# Tuning a minibinder against a Paraburkholderia dehydrogenase

The binder covered a patch of helices and loop on a mannitol-1-phosphate/altronate dehydrogenase from Paraburkholderia. The helices presented positively charged lysine and arginine side chains, while the loop offered a phenylalanine, a leucine and two histidines.

Target sequence: MLTDDLKHVEQLKLFLLNLGHTFLAERWLLDARPQDETVYHAMQDPALRNELEAVWMDEVIPVFEAQGKREDALAYLDEVRDRFMNPFLHHRIADIAQNHGQKKQRRIVPLLELATSLAAGRGTWIPQARLRLATKTGSAQG

Starting minibinder, 87 residues: SEARRRELARELAEAFRRYMADDDEEIEDEDVSAIRYSLDFLTSGGEGSEDGRPMTEEEYRANVDFLASALGDFPAFRELIRRLRAA

The two are predicted to dock like this:
Amino acid sequence: MLTDDLKHVEQLKLFLLNLGHTFLAERWLLDARPQDETVYHAMQDPALRNELEAVWMDEVIPVFEAQGKREDALAYLDEVRDRFMNPFLHHRIADIAQNHGQKKQRRIVPLLELATSLAAGRGTWIPQARLRLATKTGSAQG
Amino acid sequence: SEARRRELARELAEAFRRYMADDDEEIEDEDVSAIRYSLDFLTSGGEGSEDGRPMTEEEYRANVDFLASALGDFPAFRELIRRLRAA
């Protein structure tokens, strides 16, 4: 069993793909976006796209970098971008937002905990300002 | 051919129904919804298209690429995904 490799692959999906979905769902709920919006349609909004890119590049990738896995995470993120930009994929944000509070607990909070643990072990702080805000806003639904 | 593509899509849809009947928690709920939509699209010749018009190559490839990313690592789907990609 390649336990560390399986954990890494699971973390890539959890913290880049699934976390990215949940971040879009948080913005969808807070901004009262269109009922039928898909991920692709959300990605066409430049302000939202840039905000999501900032989450990925400034708040998630540095956690993987602290683990020595930056290049693997960047490669996976390109695959996530392709998936989010697929115009034929019918990924409704309303579906993503089901169990939103629970999904934030499963997808975002563990990243924040991992970042804190890695910072304590290295003596440096990895900022996650956007993700911390996301866990505080709208999280009462959980 | 389109007939072959639809046949493979129906086989994958049936395999997916059987897989989900076992109450498997490995697939995120939003992915289940999207997978069903893509399988319906591939079997019906484009559910979003009027009167089942022929599917474009781009539509086919985009849906198969998604299904491969979502299901391709599961042993139950690997061979069917390979055949869909080759078709």
């Amino acid at each position: 069993m390649l336990t560390d490799d399986l954990k890494h692959v699971e973390q890539l999906k959890l913290f880049l793909l699934n976390l990215g979905h949940t971040f879009l769902a948080e913005r969808w709920l807070l901004d009262a976006r269109p009922q039928d919006e898909t991920v692709y349609h959300a990605m066409q909004d430049p302000a939202l796209r840039n905000e999501l890119e900032a989450v990925w590049m400034d708040e998630v990738i540095p956690v993987f970098e602290a683990q020595g896995k930056r290049e693997d995470a960047l490669a996976y993120l390109d695959e996530v971008r392709d998936r989010f930009m697929n115009p034929f994929l019918h990924h409704r944000i309303a579906d993503i937002a089901q169990n939103h509070g629970q999904k934030k607990q499963r997808r975002i909070v563990p990243l924040l905990e991992l970042a804190t643990s890695l910072a304590a072990g290295r003596g440096t702080w990895i900022p996650q300002a956007r993700l911390r805000l996301a866990t505080k806003t709208g999280s009462a639904q959980g | 051919s389109e007939a072959r593509r639809r046949e493979l899509a129906r086989e994958l849809a049936e395999a997916f129904r059987r897989y989900m009947a076992d109450d498997d928690e490995e697939i995120e709920d939003e992915d289940v919804s999207a997978i069903r939509y893509s399988l319906d699209f591939l079997t019906s010749g484009g559910e979003g298209s009027e009167d089942g018009r022929p599917m474009t190559e781009e539509e086919y490839r985009a849906n198969v690429d998604f299904l491969a990313s979502a299901l391709g690592d599961f042993p139950a789907f690997r061979e069917l995904i390979r055949r869909l990609r080759a078709a």

Nothing was measured in a lab: the structures were predicted, and each effect was judged from the computed interface. Below, binder residues are spelled out and target residues take three-letter names.

At the start, an acidic stretch leading into the binder's second helix faced Arg83, Lys103, Arg106 and Arg107. That helix continued past His90 and His91, and the third lay against Phe88 and Leu89. Each design was built on the current lead, the best one so far.

Design 1. Glutamate 28 to asparagine, aspartate 29 to glutamate and alanine 34 to glutamine came first. Glutamate 28, in a loop, had formed salt bridges with Arg106 and Arg107; in the second helix, aspartate 29 had paired with Lys103 and alanine 34 had touched His91. The predicted interaction lost much of its strength. The binder could not be placed reliably, leaving the cause unclear.

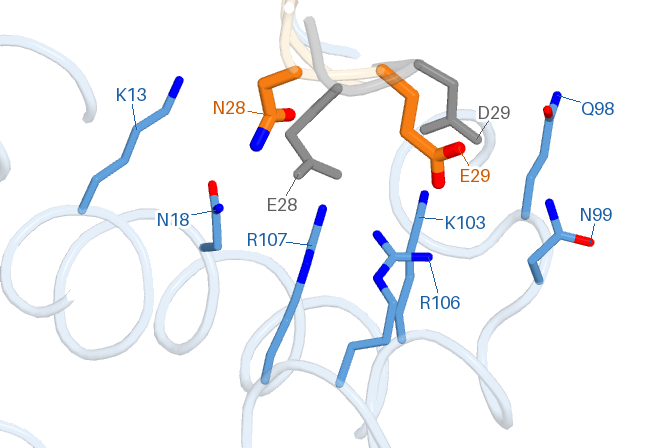
Aspartate 29 to glutamate and glutamate 28 to asparagine on the earlier pose near Lys103, Arg106 and Arg107, with old side chains gray, new ones orange and target residues blue. Throughout, dashed lines are the polar contacts of just the one model drawn; a bond that most other predictions lack is treated as absent in the text.

Design 2. Glutamate 28 to asparagine, alone, removed the charge facing Arg106 and Arg107. This design was predicted to bind far more loosely. No dependable placement emerged, suggesting that the starting interface relied on those salt bridges.

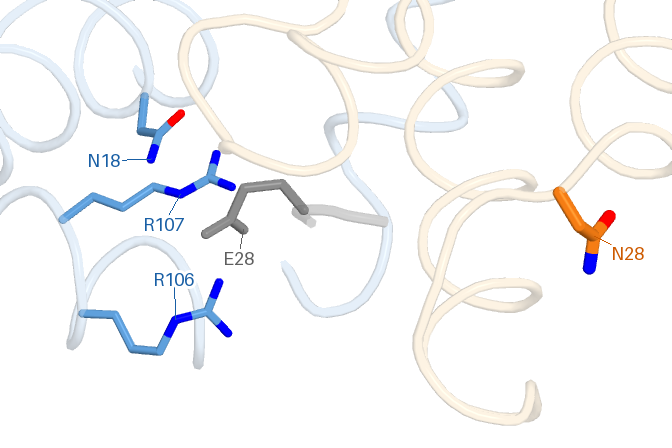
Glutamate 28 to asparagine on the earlier pose, near Asn18, Arg106 and Arg107.

Design 3. Glutamate 28 to lysine reversed that same charge, alongside asparagine 63 to glutamine and serine 69 to arginine, third-helix positions that had grazed Phe88 and Arg83 respectively. The prediction was sharply reduced binding, with no clear docking position. Repulsion from the target's arginines was plausible, though no change was isolated.

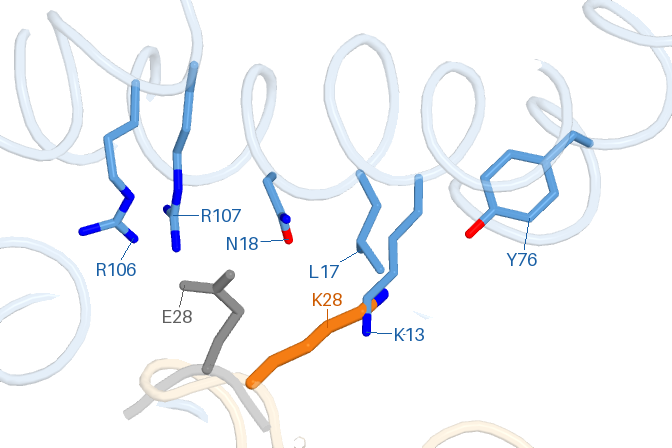
Glutamate 28 to lysine on the earlier pose, near Arg106 and Arg107.

Design 4. Aspartate 29 to glutamate lengthened a partner of Lys103, joined by glutamate 30 to aspartate and, outside the interface, serine 44 to threonine. Glutamate 30 had paired with Lys103 and Arg107, hydrogen-bonded to His21 and, through its backbone, His91, and rested against Asp95 and Ile96. Binding was expected to weaken greatly. Without a trustworthy complex, contacts could not explain why.

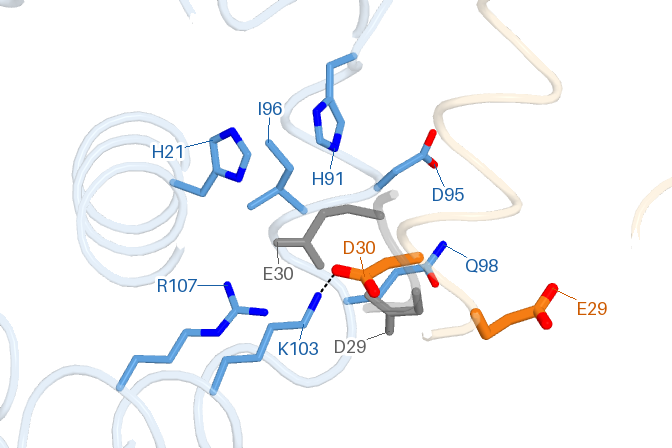
Glutamate 30 to aspartate and aspartate 29 to glutamate, near His21, Lys103 and Arg107.

Design 5. Tyrosine 37 to phenylalanine altered a second-helix ring lying against His90, while threonine 43 to arginine and glutamate 47 to serine changed residues without lasting contacts. The modelled interaction kept about the same strength, so the lead stayed. Phenylalanine still met His90, suggesting the hydroxyl was dispensable.

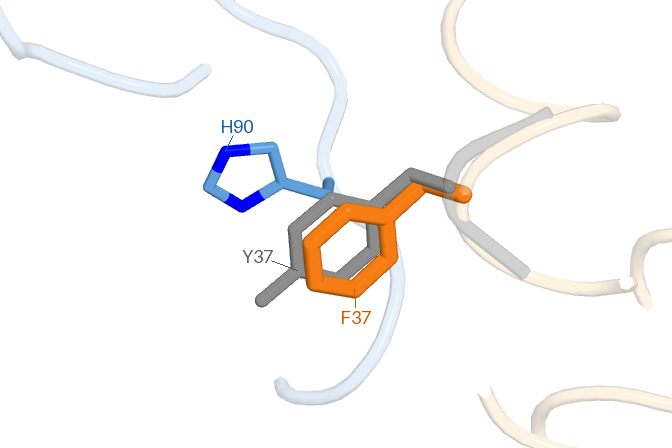
Tyrosine 37 to phenylalanine, beside His90.

Design 6. Aspartate 29 to alanine and glutamate 30 to lysine replaced the acids around Lys103, and phenylalanine 66 to glutamate replaced a third-helix ring touching Arg83 and Leu89. Predicted binding was far looser, and the binder's position uncertain. Losing either the charge pairing or the ring could have contributed.

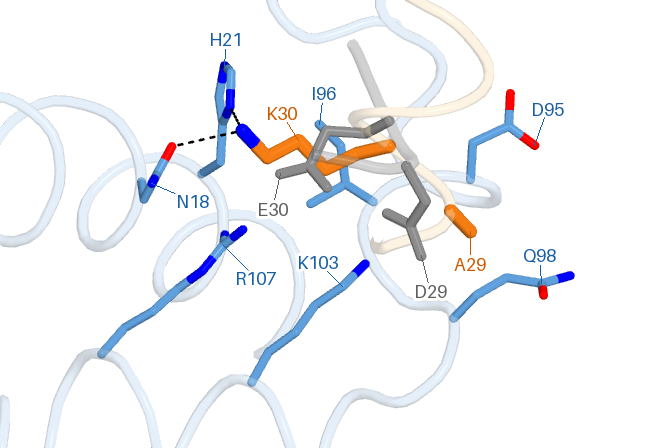
Glutamate 30 to lysine and aspartate 29 to alanine, near His21, Lys103 and Arg107.

Design 7. Alanine 62 to glycine trimmed a third-helix residue that had touched Phe88 and hydrogen-bonded through its backbone to Asn86. The prediction was enhanced binding, and this became the current lead. Glycine kept the hydrogen bond and gave up the Phe88 contact. Removing the methyl group may have let the helix settle better against the target's loop.

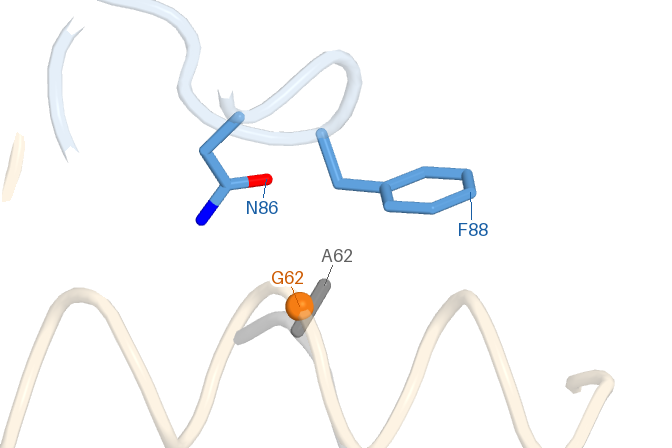
Alanine 62 to glycine, beside Asn86 and Phe88.

Design 8. Glutamate 28 to asparagine and glutamate 30 to aspartate shortened the acids facing the positive cluster, the first of which also touched Asn18. Phenylalanine 66 to tyrosine altered the ring against Arg83 and Leu89. Binding was expected to weaken, and the changes were dropped. Asparagine traded salt bridges for hydrogen bonds to Asn18 and Arg107, aspartate kept its bridges but lost packing against His91 and Asp95, and tyrosine preserved the ring's contacts. The losses at the shortened residues might explain the decline.

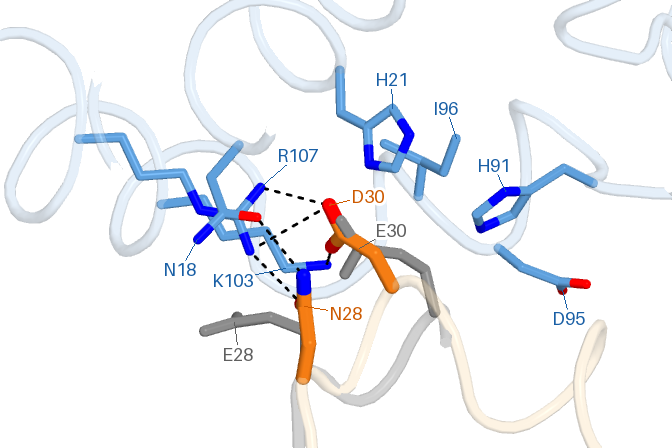
Glutamate 30 to aspartate and glutamate 28 to asparagine, near Asn18, His21, Lys103 and Arg107.

Design 9. Glutamate 28 to asparagine and glutamate 30 to aspartate returned at the positive cluster, now with alanine 34 to glutamine beside His91. The predicted interaction gained strength, and all three changes entered the current lead. Glutamine lay along Leu89, His90 and His91 and hydrogen-bonded to both histidines' backbones. Asparagine 28 bonded to Asn18 and Arg107, and aspartate 30 kept its salt bridges, though aspartate 31 lost its bond to His91. Glutamine's reach probably helped, but it was never tested alone and had not rescued design 1.

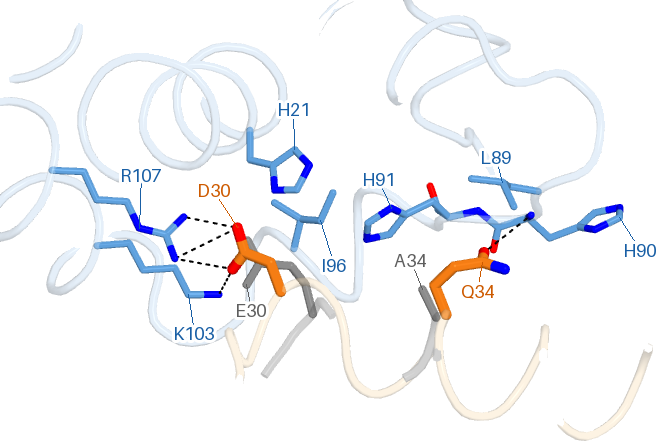
Glutamate 30 to aspartate and alanine 34 to glutamine, near His21, Leu89, His90 and His91.

Design 10. Tyrosine 19 to valine, off the interface in the first helix, accompanied aspartate 29 to glutamate and tyrosine 37 to tryptophan. Aspartate 29 had paired with Lys103, and tyrosine 37 had touched and hydrogen-bonded to His90. The design was predicted to bind more tightly and became the current lead. Glutamate lay along Lys103 and paired with Arg107, while tryptophan met His90 without the hydrogen bond. Asparagine 63 gained a bond to the Phe88 backbone, and aspartate 30 lost contact with Ile96. The longer acid or broader ring may have helped.

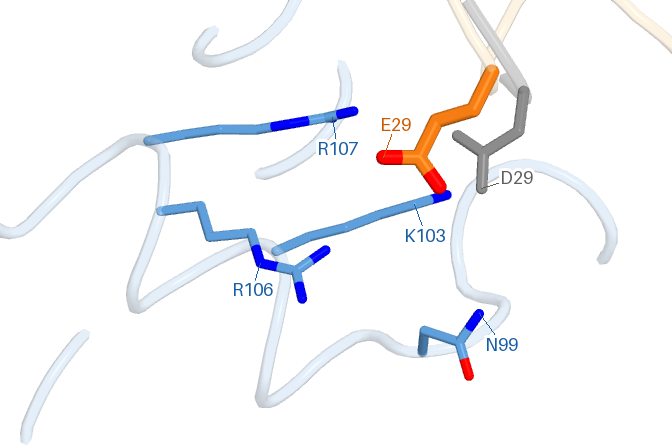
Aspartate 29 to glutamate, near Lys103 and Arg107.

Design 11. Asparagine 28 to serine, aspartate 30 to leucine and phenylalanine 66 to glutamine came together. The first had bonded to Asn18, the second to His21, His91, Lys103 and Arg107, and the third had touched Arg83 and Leu89. The prediction was greatly reduced binding, with no credible arrangement. Leucine cannot form salt bridges, which was one possible cause.

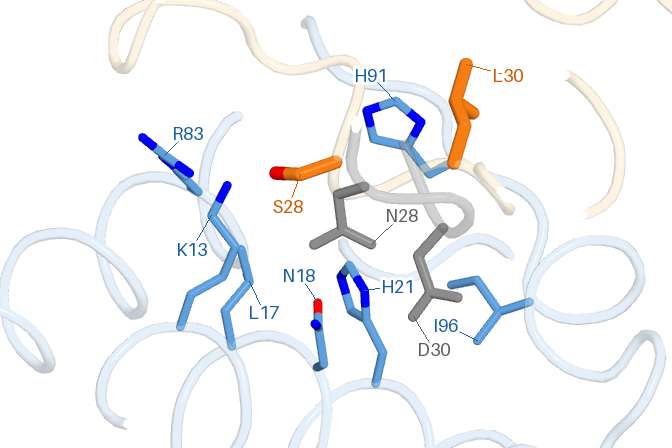
Aspartate 30 to leucine and asparagine 28 to serine, near Asn18, His21 and His91.

Design 12. Phenylalanine 41 to leucine and threonine 43 to alanine, both clear of the target, joined phenylalanine 66 to tyrosine against Arg83 and Leu89. Expected binding was essentially unchanged, and the lead stood. Tyrosine kept those contacts. The backbone of serine 69 gained a hydrogen bond to Arg83 while serine 33 lost one to Asp95, perhaps an even trade.

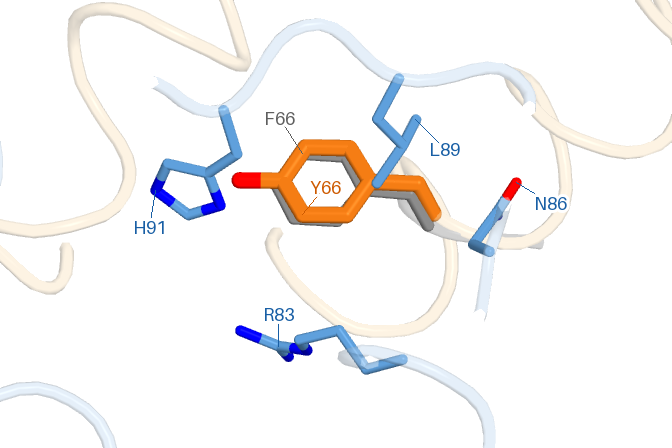
Phenylalanine 66 to tyrosine, beside Arg83 and Leu89.

Design 13. Serine 1 to glycine, at the free tip, came with serine 33 to proline and phenylalanine 66 to tyrosine. Serine 33 had hydrogen-bonded to Asp95, and the ring had met Arg83 and Leu89. The computed interaction roughly matched the current lead, which remained. Tyrosine behaved as before, and proline touched Asp95 without bonding, so that bond seemed inessential.

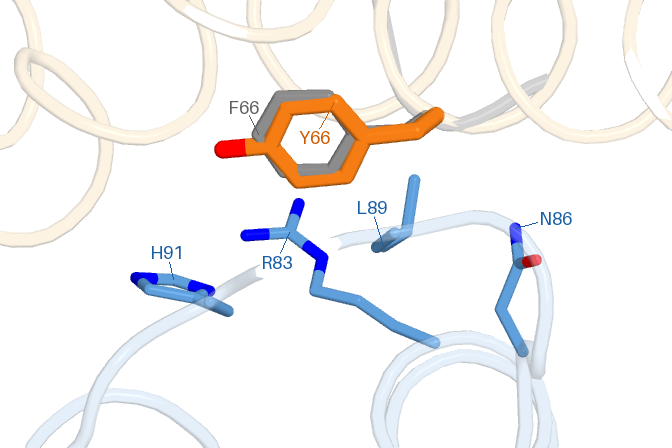
Phenylalanine 66 to tyrosine, among Arg83, Asn86, Leu89 and His91.

Design 14. Alanine 70 to methionine enlarged a third-helix residue that had only brushed Arg83. Predicted binding was far looser. Methionine added no real contact, while serine 33 lost Asp95 and glutamine 34 lost its bond to the His90 backbone. The extra bulk may have shifted the binder.

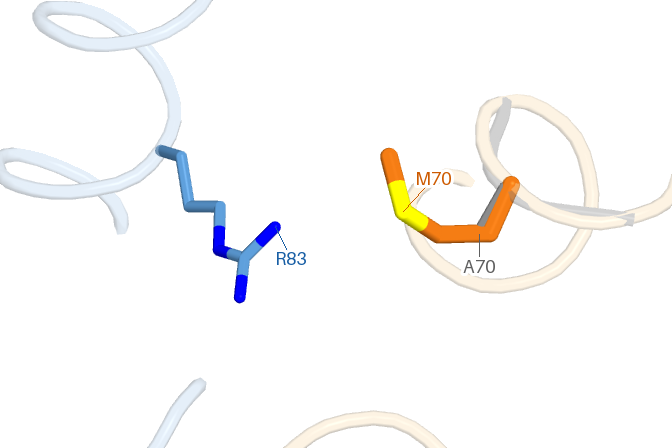
Alanine 70 to methionine beside Arg83, with the old binder laid onto the new pose.

Design 15. Glutamate 29 to tyrosine, glutamine 34 to methionine and serine 69 to isoleucine replaced polar partners of Arg107, the His90 and His91 backbone, and Arg83 respectively. The prediction was much reduced binding. The complex was too uncertain to inspect, but the new side chains probably could not replace those polar links.

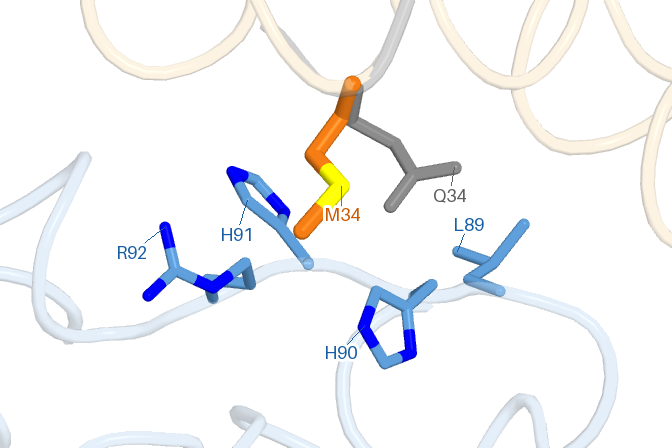
Glutamine 34 to methionine on the earlier pose, near Leu89, His90 and His91.

Design 16. Phenylalanine 66 to tyrosine, alone, added a hydroxyl to the ring against Arg83 and Leu89. Binding was expected to stay about the same, and phenylalanine was retained. The contacts persisted and the backbone of serine 69 again bonded to Arg83, so either ring appeared to serve.

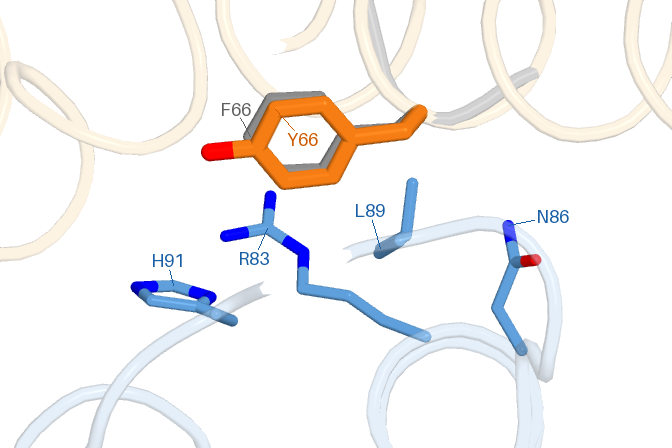
Phenylalanine 66 to tyrosine, near Arg83 and Leu89.

Design 17. Glutamate 26 to leucine and aspartate 65 to lysine removed acids without regular target partners, alongside phenylalanine 66 to tyrosine at Arg83 and Leu89. The predicted interaction held its strength without displacing the lead. Tyrosine repeated its contacts, and lysine only skimmed Asp82, probably too lightly to matter.

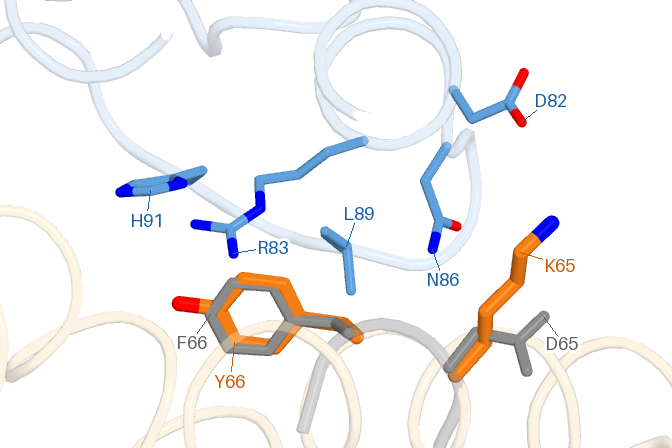
Phenylalanine 66 to tyrosine and aspartate 65 to lysine, near Asp82, Arg83 and Leu89.

Design 18. Glutamate 2 to alanine, aspartate 65 to lysine and phenylalanine 74 to isoleucine all changed residues outside the interface. The design was predicted to bind much like the current lead and was set aside. Lysine again reached toward Asp82 without forming a salt bridge.

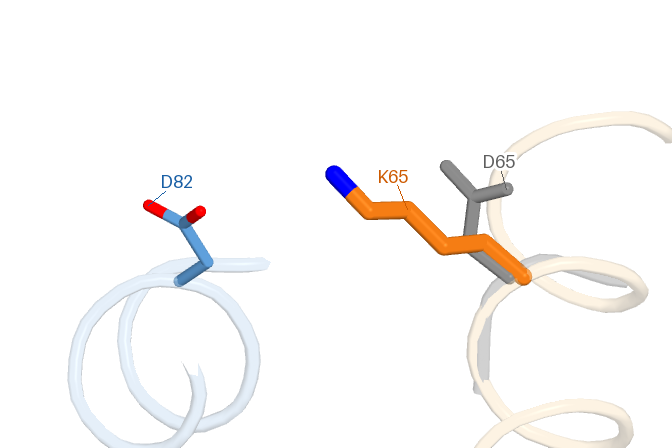
Aspartate 65 to lysine, beside Asp82.

The best overall was design 10, predicted to bind far better than the start. It carried valine 19, asparagine 28, glutamate 29, aspartate 30, glutamine 34, tryptophan 37 and glycine 62.

Final sequence: SEARRRELARELAEAFRRVMADDDEEINEDDVSQIRWSLDFLTSGGEGSEDGRPMTEEEYRGNVDFLASALGDFPAFRELIRRLRAA

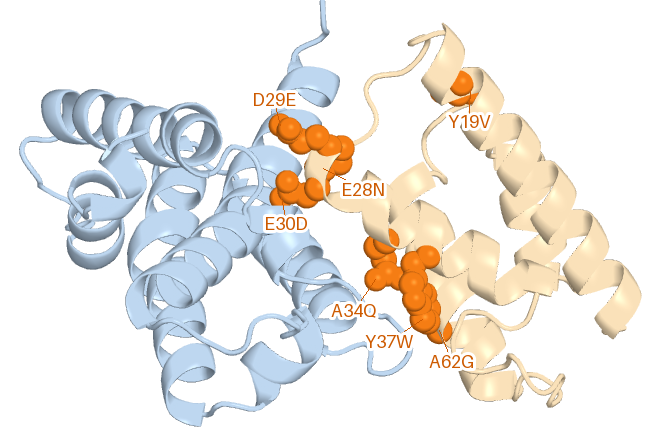
The final complex, with the target pale blue, the binder pale orange and side chains that differ from the start as orange spheres.

The predictions favored acids at binder positions 29 to 31, facing Lys103, Arg107 and Arg83, with position 30 also bonding to His21. Position 28 depended on context: asparagine was very costly at the start, yet belonged to the best design. Along the target's loop, they favored glutamine 34 bonding to the backbone, an aromatic ring at 37 against His90, glycine 62 beside Asn86, and phenylalanine or tyrosine at 66 against Arg83 and Leu89. Glutamates 58 and 59 also touched Phe88 but were never varied.

The clearest thing to avoid was bulk such as methionine at position 70. Combinations that put lysine opposite the positive cluster, or swapped the polar side chains at 30 or 34 for hydrophobic ones, also fared badly in prediction, while changes away from the interface showed no benefit of their own.